User: What chemical problem does this site on the M67 family metallopeptidase from a Chloroflexota bacterium pose for a nanobody?

The target: MSAPRGLLLAREHVRQMIDHVARAYPLEACGLVAGQDGRSTRVYPIPNVAARPDRYRMDPQAQWQAFRDLEAQGWDLVAIYHSHPGGKPYPSPRDLAEATYPVVYLIWAPVGNTWVVRGYMLHQGRPQPVPVRWQ

The starting nanobody: QVQLVESGGGLVQPGGSLRLSCAASGFTFSLAFMNWYRQVPGQGLEWVTSISLRGSKNYADSVKGRFTVSRDNPKSTVSLQMNSLKPEDTGVYYCMAPDILDSDIKHWGQGTQVTVSS

Predicted starting complex, target first:
Amino acid sequence: MSAPRGLLLAREHVRQMIDHVARAYPLEACGLVAGQDGRSTRVYPIPNVAARPDRYRMDPQAQWQAFRDLEAQGWDLVAIYHSHPGGKPYPSPRDLAEATYPVVYLIWAPVGNTWVVRGYMLHQGRPQPVPVRWQ
Amino acid sequence: QVQLVESGGGLVQPGGSLRLSCAASGFTFSLAFMNWYRQVPGQGLEWVTSISLRGSKNYADSVKGRFTVSRDNPKSTVSLQMNSLKPEDTGVYYCMAPDILDSDIKHWGQGTQVTVSS
Repeated sequence: MSAPRGLLLAREHVRQMIDHVARAYPLEACGLVAGQDGRSTRVYPIPNVAARPDRYRMDPQAQWQAFRDLEAQGWDLVAIYHSHPGGKPYPSPRDLAEATYPVVYLIWAPVGNTWVVRGYMLHQGRPQPVPVRWQ
Repeated sequence: QVQLVESGGGLVQPGGSLRLSCAASGFTFSLAFMNWYRQVPGQGLEWVTSISLRGSKNYADSVKGRFTVSRDNPKSTVSLQMNSLKPEDTGVYYCMAPDILDSDIKHWGQGTQVTVSS
């Protein structure tokens, strides 16, 4: 059994996600990350139409536009991110039950005055940690 | 309306091969991840393999090296080539696609039976 490969994020993309999740606080934020060759290429912040601190639902039109853009650029989807403003950087039972993409789920949570992130593969019904690195 | 229709299942001896097909309609196929799941007797639903919109493939450890997923975007089909089949591969195989507009929605086919026995 091979170990899961890590996800390499550009530092700019990390900053974009942090800015988004911090501005949405105390509501959940969500979005998509495109990539190529194991590296992130673009972050797509997506409006959370649930407008709640304990769940998210991506705006369908924005989600569709993101998929069109990454396809047109020759990129693939490599991560889906969301935040747990009042929780931990660990998947909820809802995250596990509803995950369908074989991509890294990046879960952001506040710790003190900062945000931390952890990555997981979720599509097999249990969290499998994935190393997340920046460059 | 989204439709996924599996075909190609059947009875095969251990060590044999089958090729499953999933015909898709009602959505922009080229933008979707496509997945195969199976329901094995006495067990729950098990993820088997996925193929991304750019053709990146992932496999469950139990099938890696024996199964190959592929997609044909012009024909809106995804296929699963299953080689070196074992009795443990017996089950109903389902094609699944997350909805392009709402990834919380999953579209399932009705399944095709694969039986591996002497």

Advisor: The site spreads across helix, strand and loops, mixing aromatic and aliphatic side chains with charges of both signs. A binder has to cover the greasy parts while leaving the polar groups a partner or access to water. Every structure and binding effect here is a model's prediction, plausible perhaps, but unmeasured. Numbering runs sequentially along each chain, with no antibody scheme.

User: What happens with Leu31 to Arg in CDR1 and Ser52 to Trp in CDR2?

Advisor: This mutant is a large predicted loss, with no reliable binding pose. Leu31 lies against the target's helix at Arg68 and Glu71, and Ser52 hydrogen-bonds to its Asp76. Charge repulsion at the first position or crowding at the second could be responsible.

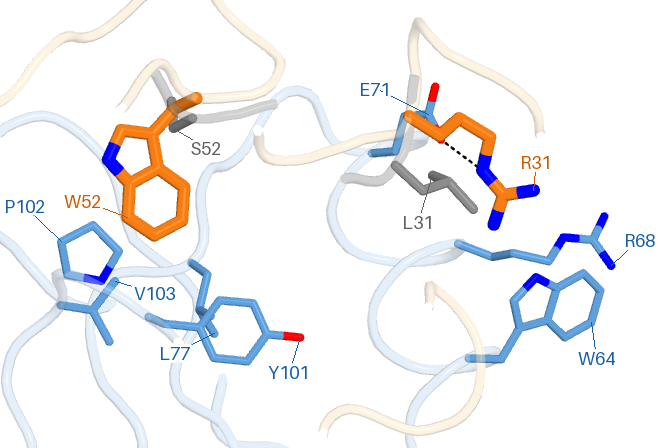
Leu31 to Arg and Ser52 to Trp near target Arg68, Glu71 and Leu77, with old side chains gray, new ones orange and target residues blue. Here and below, any dashes link polar atoms that lie close in one sampled model; the text goes by what most predictions agree on, which may be fewer bonds.

User: And Ser50 to Tyr, in CDR2?

Advisor: Predicted affinity is essentially unchanged. Both side chains rest on the target's Pro102, and the ring finds no additional partner. The starting sequence remains the working design.

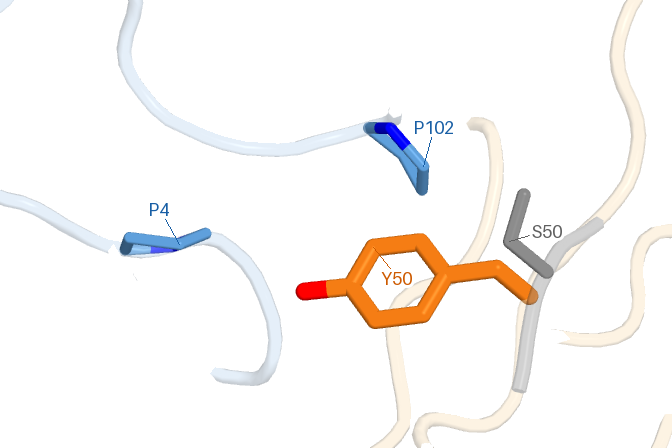
Ser50 to Tyr beside target Pro4 and Pro102.

User: What about Asp104 to Gly, in CDR3?

Advisor: That gives a predicted gain and becomes the working design. Asp104 sits close to the target's Glu98, whereas glycine makes no lasting contact, so the benefit probably comes from removing repulsion between two acids. The binder's Leu53 also picks up target Asp76.

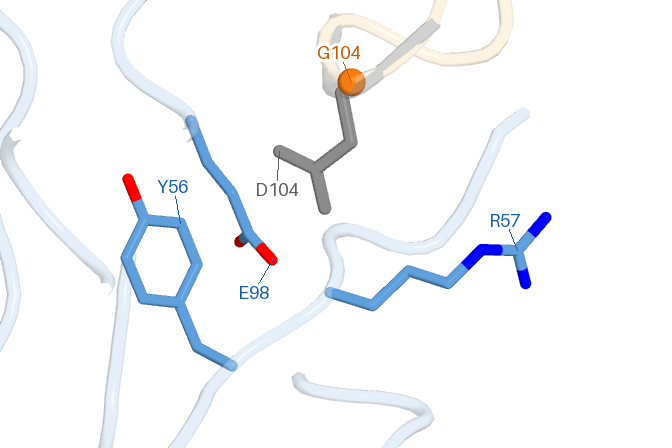
Asp104 to Gly near target Tyr56, Arg57 and Glu98.

User: How does Leu53 to Phe, in CDR2, fare?

Advisor: Predicted affinity is much lower, so leucine stays. It fits against the target's Leu70, Glu71 and Asp76; the ring reaches Phe67 but leaves Asp76. The binder's Ser56 gains a hydrogen bond to that aspartate, while its Leu101 loses target Pro60. The extra bulk may shift how the nanobody sits.

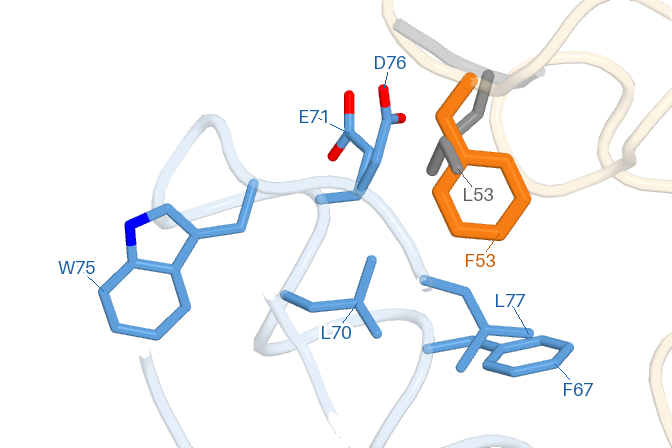
Leu53 to Phe among target Phe67, Leu70, Glu71 and Asp76.

User: Suppose Asn35 to Asp in CDR1, Ser50 to Tyr, and Ile105 to Lys in CDR3 come together?

Advisor: The result is a predicted gain, and all three enter the working design. Position 35 still only grazes the target's Pro102, position 50 still rests on it, and Lys105 now brushes Thr100. The binder's Asp99 gains a backbone hydrogen bond with target Tyr101, which may help. Tyr50 was neutral alone earlier, and no single change can be credited.

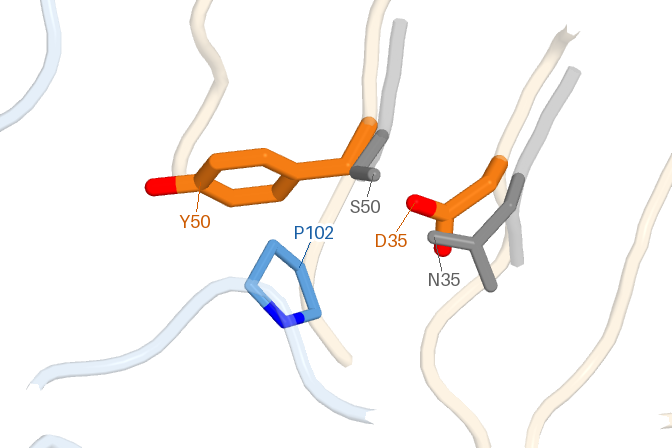
Ser50 to Tyr and Asn35 to Asp beside target Pro102.

User: What of Leu31 to Arg with Asn58 to Phe in CDR2 and Gly104 to Asp?

Advisor: Predicted affinity falls sharply, and the mutant is dropped. No dependable pose emerges. In the working design, Leu31 covers the target's Trp64, Arg68 and Glu71, while Asn58 skims its Met1 and Ser2. Restoring Asp104 presumably revives the repulsion with target Glu98, but the starting design docks despite that, so the other changes probably contribute.

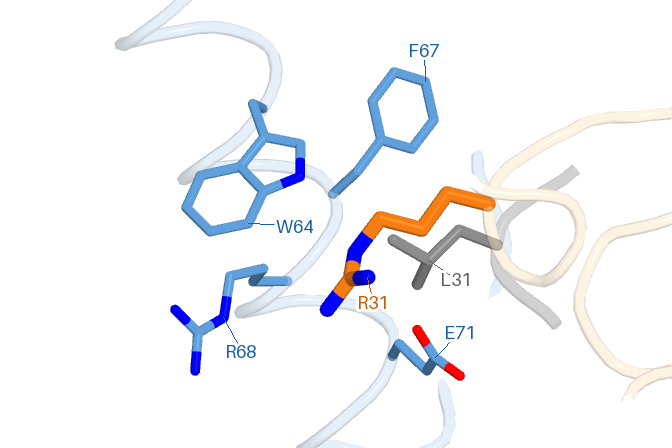
Leu31 to Arg beside target Trp64, Phe67, Arg68 and Glu71.

User: And Ser52 to Asp by itself?

Advisor: It brings a large predicted loss, with no convincing complex, so serine stays. Its hydroxyl hydrogen-bonds to the target's Asp76. A carboxylate cannot normally donate that bond and would put one negative charge against another, the likely cause.

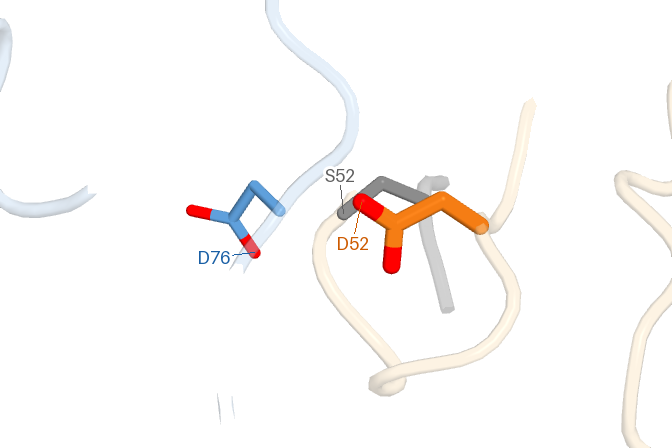
Ser52 to Asp beside target Asp76.

User: What does Phe33 to Leu do, in CDR1?

Advisor: Predicted affinity is far lower, and Phe33 is retained. Its ring spans the target's Leu77, Tyr101, Pro102 and Val103, whereas leucine reaches only Pro102. The binder's Leu53 also stops packing against target Leu70 and Asp76. New hydrogen bonds from binder residues 53, 54 and 56 to Asp76 apparently cannot replace that nonpolar coverage.

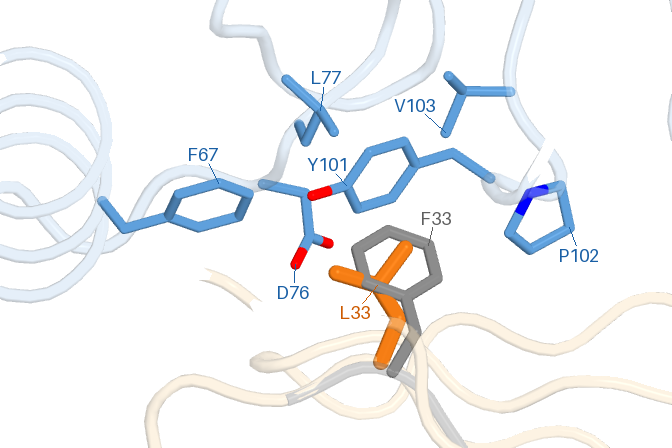
Phe33 to Leu among target Leu77, Tyr101, Pro102 and Val103.

User: How about Tyr50 to Phe, Leu53 to Arg and, in CDR3, Leu101 to Val?

Advisor: Together they cause a large predicted loss and are discarded. The original residues meet the target at Pro102, at Leu70, Glu71 and Asp76, and at Pro60 and Trp64, respectively. Arginine might seem suited to those acids, but it is longer than leucine and costly to bury. With no trustworthy pose, the cause stays open.

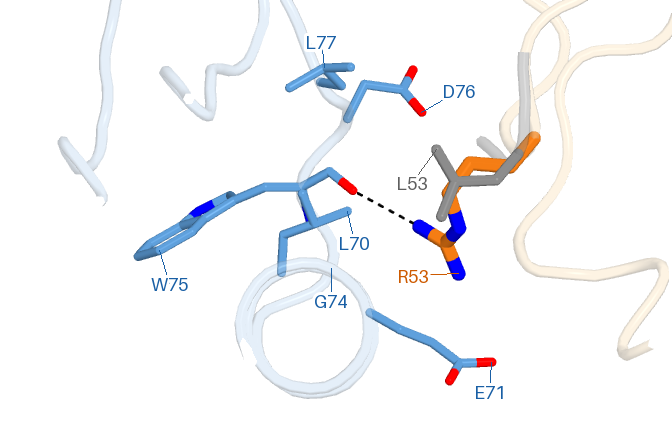
Leu53 to Arg among target Leu70, Glu71 and Asp76.

User: And Leu31 to Arg with Asp99 to Lys, in CDR3?

Advisor: Predicted affinity drops steeply, no clear pose forms, and neither change is kept. Leu31's packing on the target helix and Asp99's backbone bond with target Tyr101 are both at stake. Every mutant carrying Arg31 so far fares badly, perhaps because it faces target Arg68, but it never appears alone.

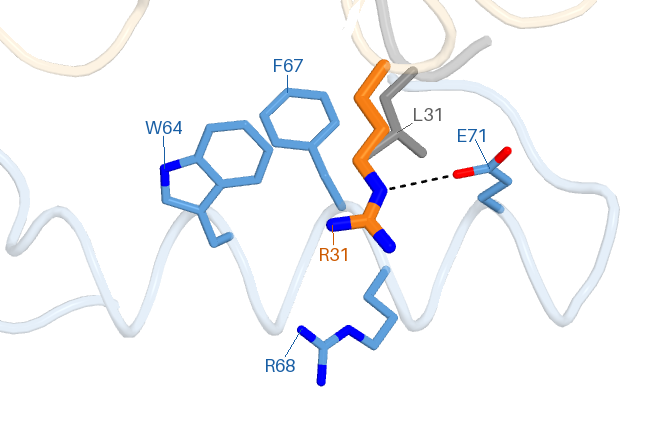
Leu31 to Arg facing target Trp64, Arg68 and Glu71.

User: What comes of Tyr50 to Ile with Ser56 to Ala, both in CDR2?

Advisor: A large predicted loss, without a credible pose, leaves the working design as it is. Tyr50 rests on the target's Pro102, and Ser56 only just reaches its Asp76. Isoleucine's branching or the missing serine hydroxyl might matter, but these modest contacts do not explain the size of the drop.

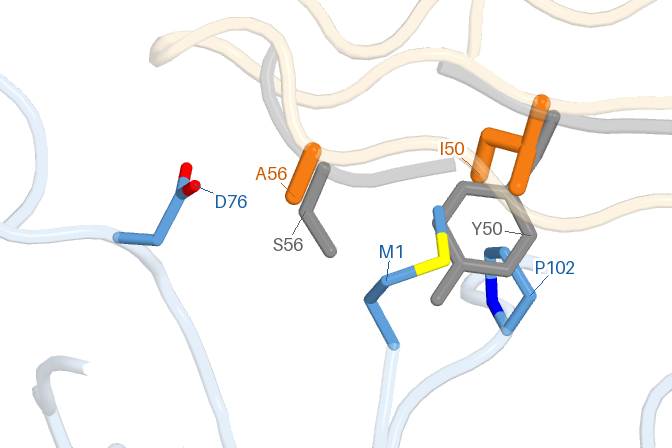
Tyr50 to Ile and Ser56 to Ala near target Met1, Asp76 and Pro102.

User: What about Leu53 to Tyr, Ser56 to His and, in CDR3, Ser103 to Tyr?

Advisor: Predicted affinity is much lower, with no settled pose, and none is adopted. Rings replace both CDR2 residues beside the target's Asp76, as well as Ser103, which has a backbone hydrogen bond with target Thr100. Crowding is plausible, given how Phe53 fares alone, though the three effects cannot be separated.

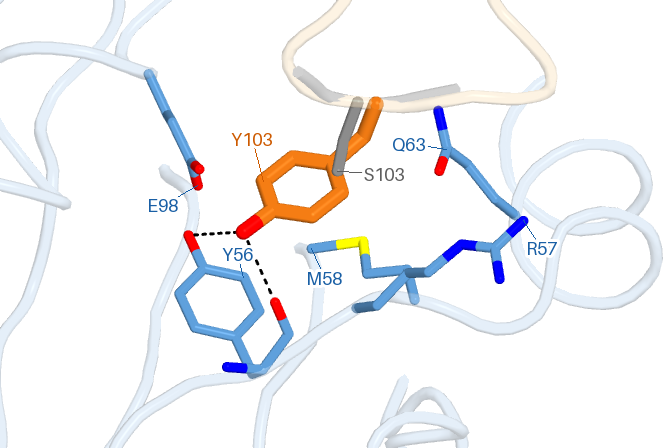
Ser103 to Tyr near target Arg57, Met58, Gln63 and Glu98.

User: And Tyr50 to Ser, with Ile100 to Phe and Lys105 to Asp in CDR3?

Advisor: This mutant shows a large predicted loss and is set aside. Phe100 keeps isoleucine's contacts with the target's Trp64 and Phe67 but loses the backbone hydrogen bond with Gln63. The binder's Asp99 also loses its bond with target Tyr101, and its Leu101 leaves Trp64. Positions 50 and 105 keep their contacts. CDR3 seems to be displaced, though no one change is shown to be the cause.

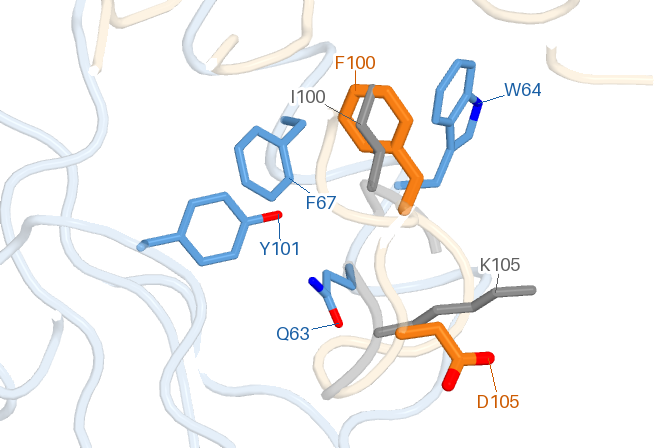
Ile100 to Phe and Lys105 to Asp near target Gln63, Trp64, Phe67 and Tyr101.

User: What happens with Tyr59 to Trp in CDR2 and Ser103 to Leu?

Advisor: Predicted affinity is higher, and both join the working design. Leu103 keeps the backbone bond with the target's Thr100 and nestles among its Met58, Gln63, Phe67, Ile80 and Tyr101. Trp59 merely brushes target Met1, as tyrosine did, and now Ser2. Filling that largely hydrophobic pocket is the likelier explanation, though neither change is tested alone.

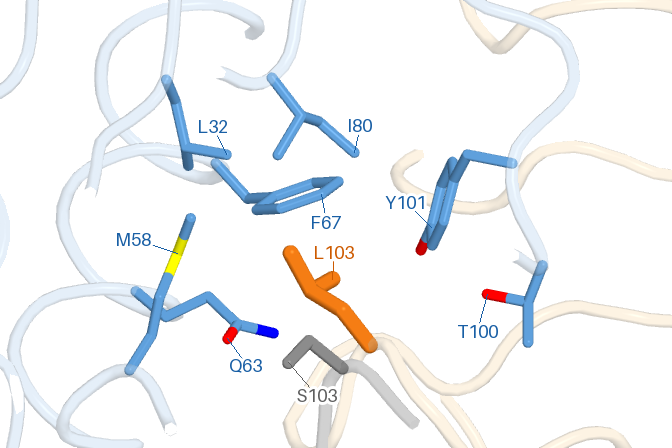
Ser103 to Leu among target Met58, Gln63, Phe67, Ile80 and Tyr101.

User: And Ser52 to Val and Arg54 to Ser in CDR2, with Asp102 to Val in CDR3?

Advisor: They produce a large predicted loss, with no reliable pose, and are not kept. Valines can supply neither Ser52's hydrogen bond to the target's Asp76 nor Asp102's salt bridge with its Arg57. Serine is probably too short to follow Arg54 along target Gly74, Trp75 and Asp76. Any of these could matter.

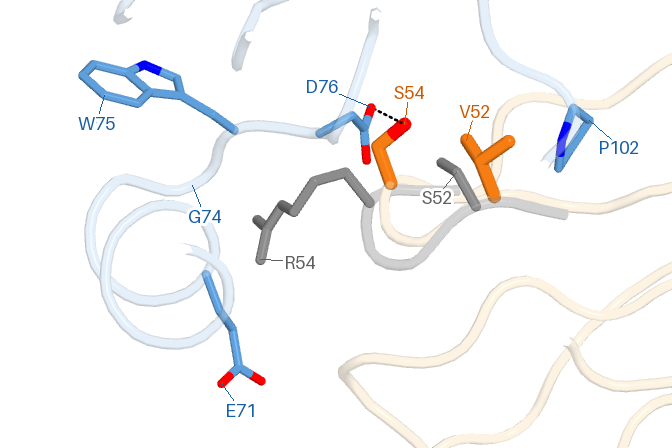
Arg54 to Ser and Ser52 to Val near target Gly74, Trp75 and Asp76.

User: Which design comes out best overall?

Advisor: The one carrying Asp35, Tyr50, Trp59, Leu103, Gly104 and Lys105. Its predicted affinity is far higher than the start's, and its interface is modelled with confidence.

Its sequence: QVQLVESGGGLVQPGGSLRLSCAASGFTFSLAFMDWYRQVPGQGLEWVTYISLRGSKNWADSVKGRFTVSRDNPKSTVSLQMNSLKPEDTGVYYCMAPDILDLGKKHWGQGTQVTVSS

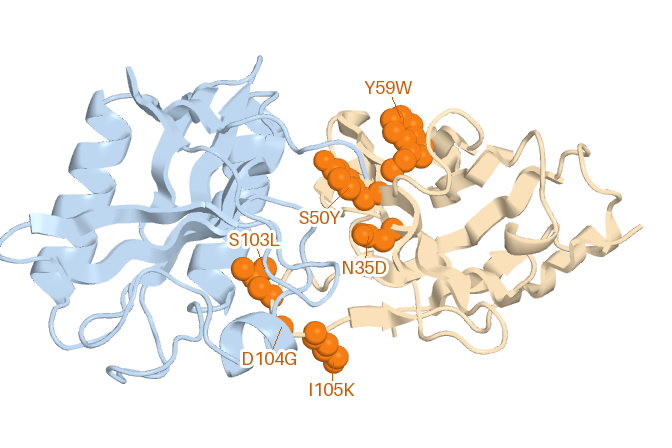
The final complex, with the target pale blue, the binder pale orange and side chains that differ from the start as orange spheres.

User: So what does this target want from a binder?

Advisor: The predictions favor well-fitted nonpolar side chains: an aromatic ring at binder position 33 over target Leu77 and Tyr101 to Val103, and leucine at 53 against the helix. Evidence from combined changes also supports Leu31, Ile100 and Leu101 along that helix, and Leu103 in the pocket by target Phe67 and Ile80.

Among polar contacts, they favor a small hydrogen-bond donor at 52 for target Asp76. The best design also keeps Arg54 along target Trp75, Asp102 paired with target Arg57, and CDR3's backbone bonds with target Gln63, Thr100 and Tyr101.

They disfavor an acid at 52 or 104, near target Asp76 and Glu98, shrinking Phe33 to leucine, a ring at 53 and, less certainly, arginine at 31.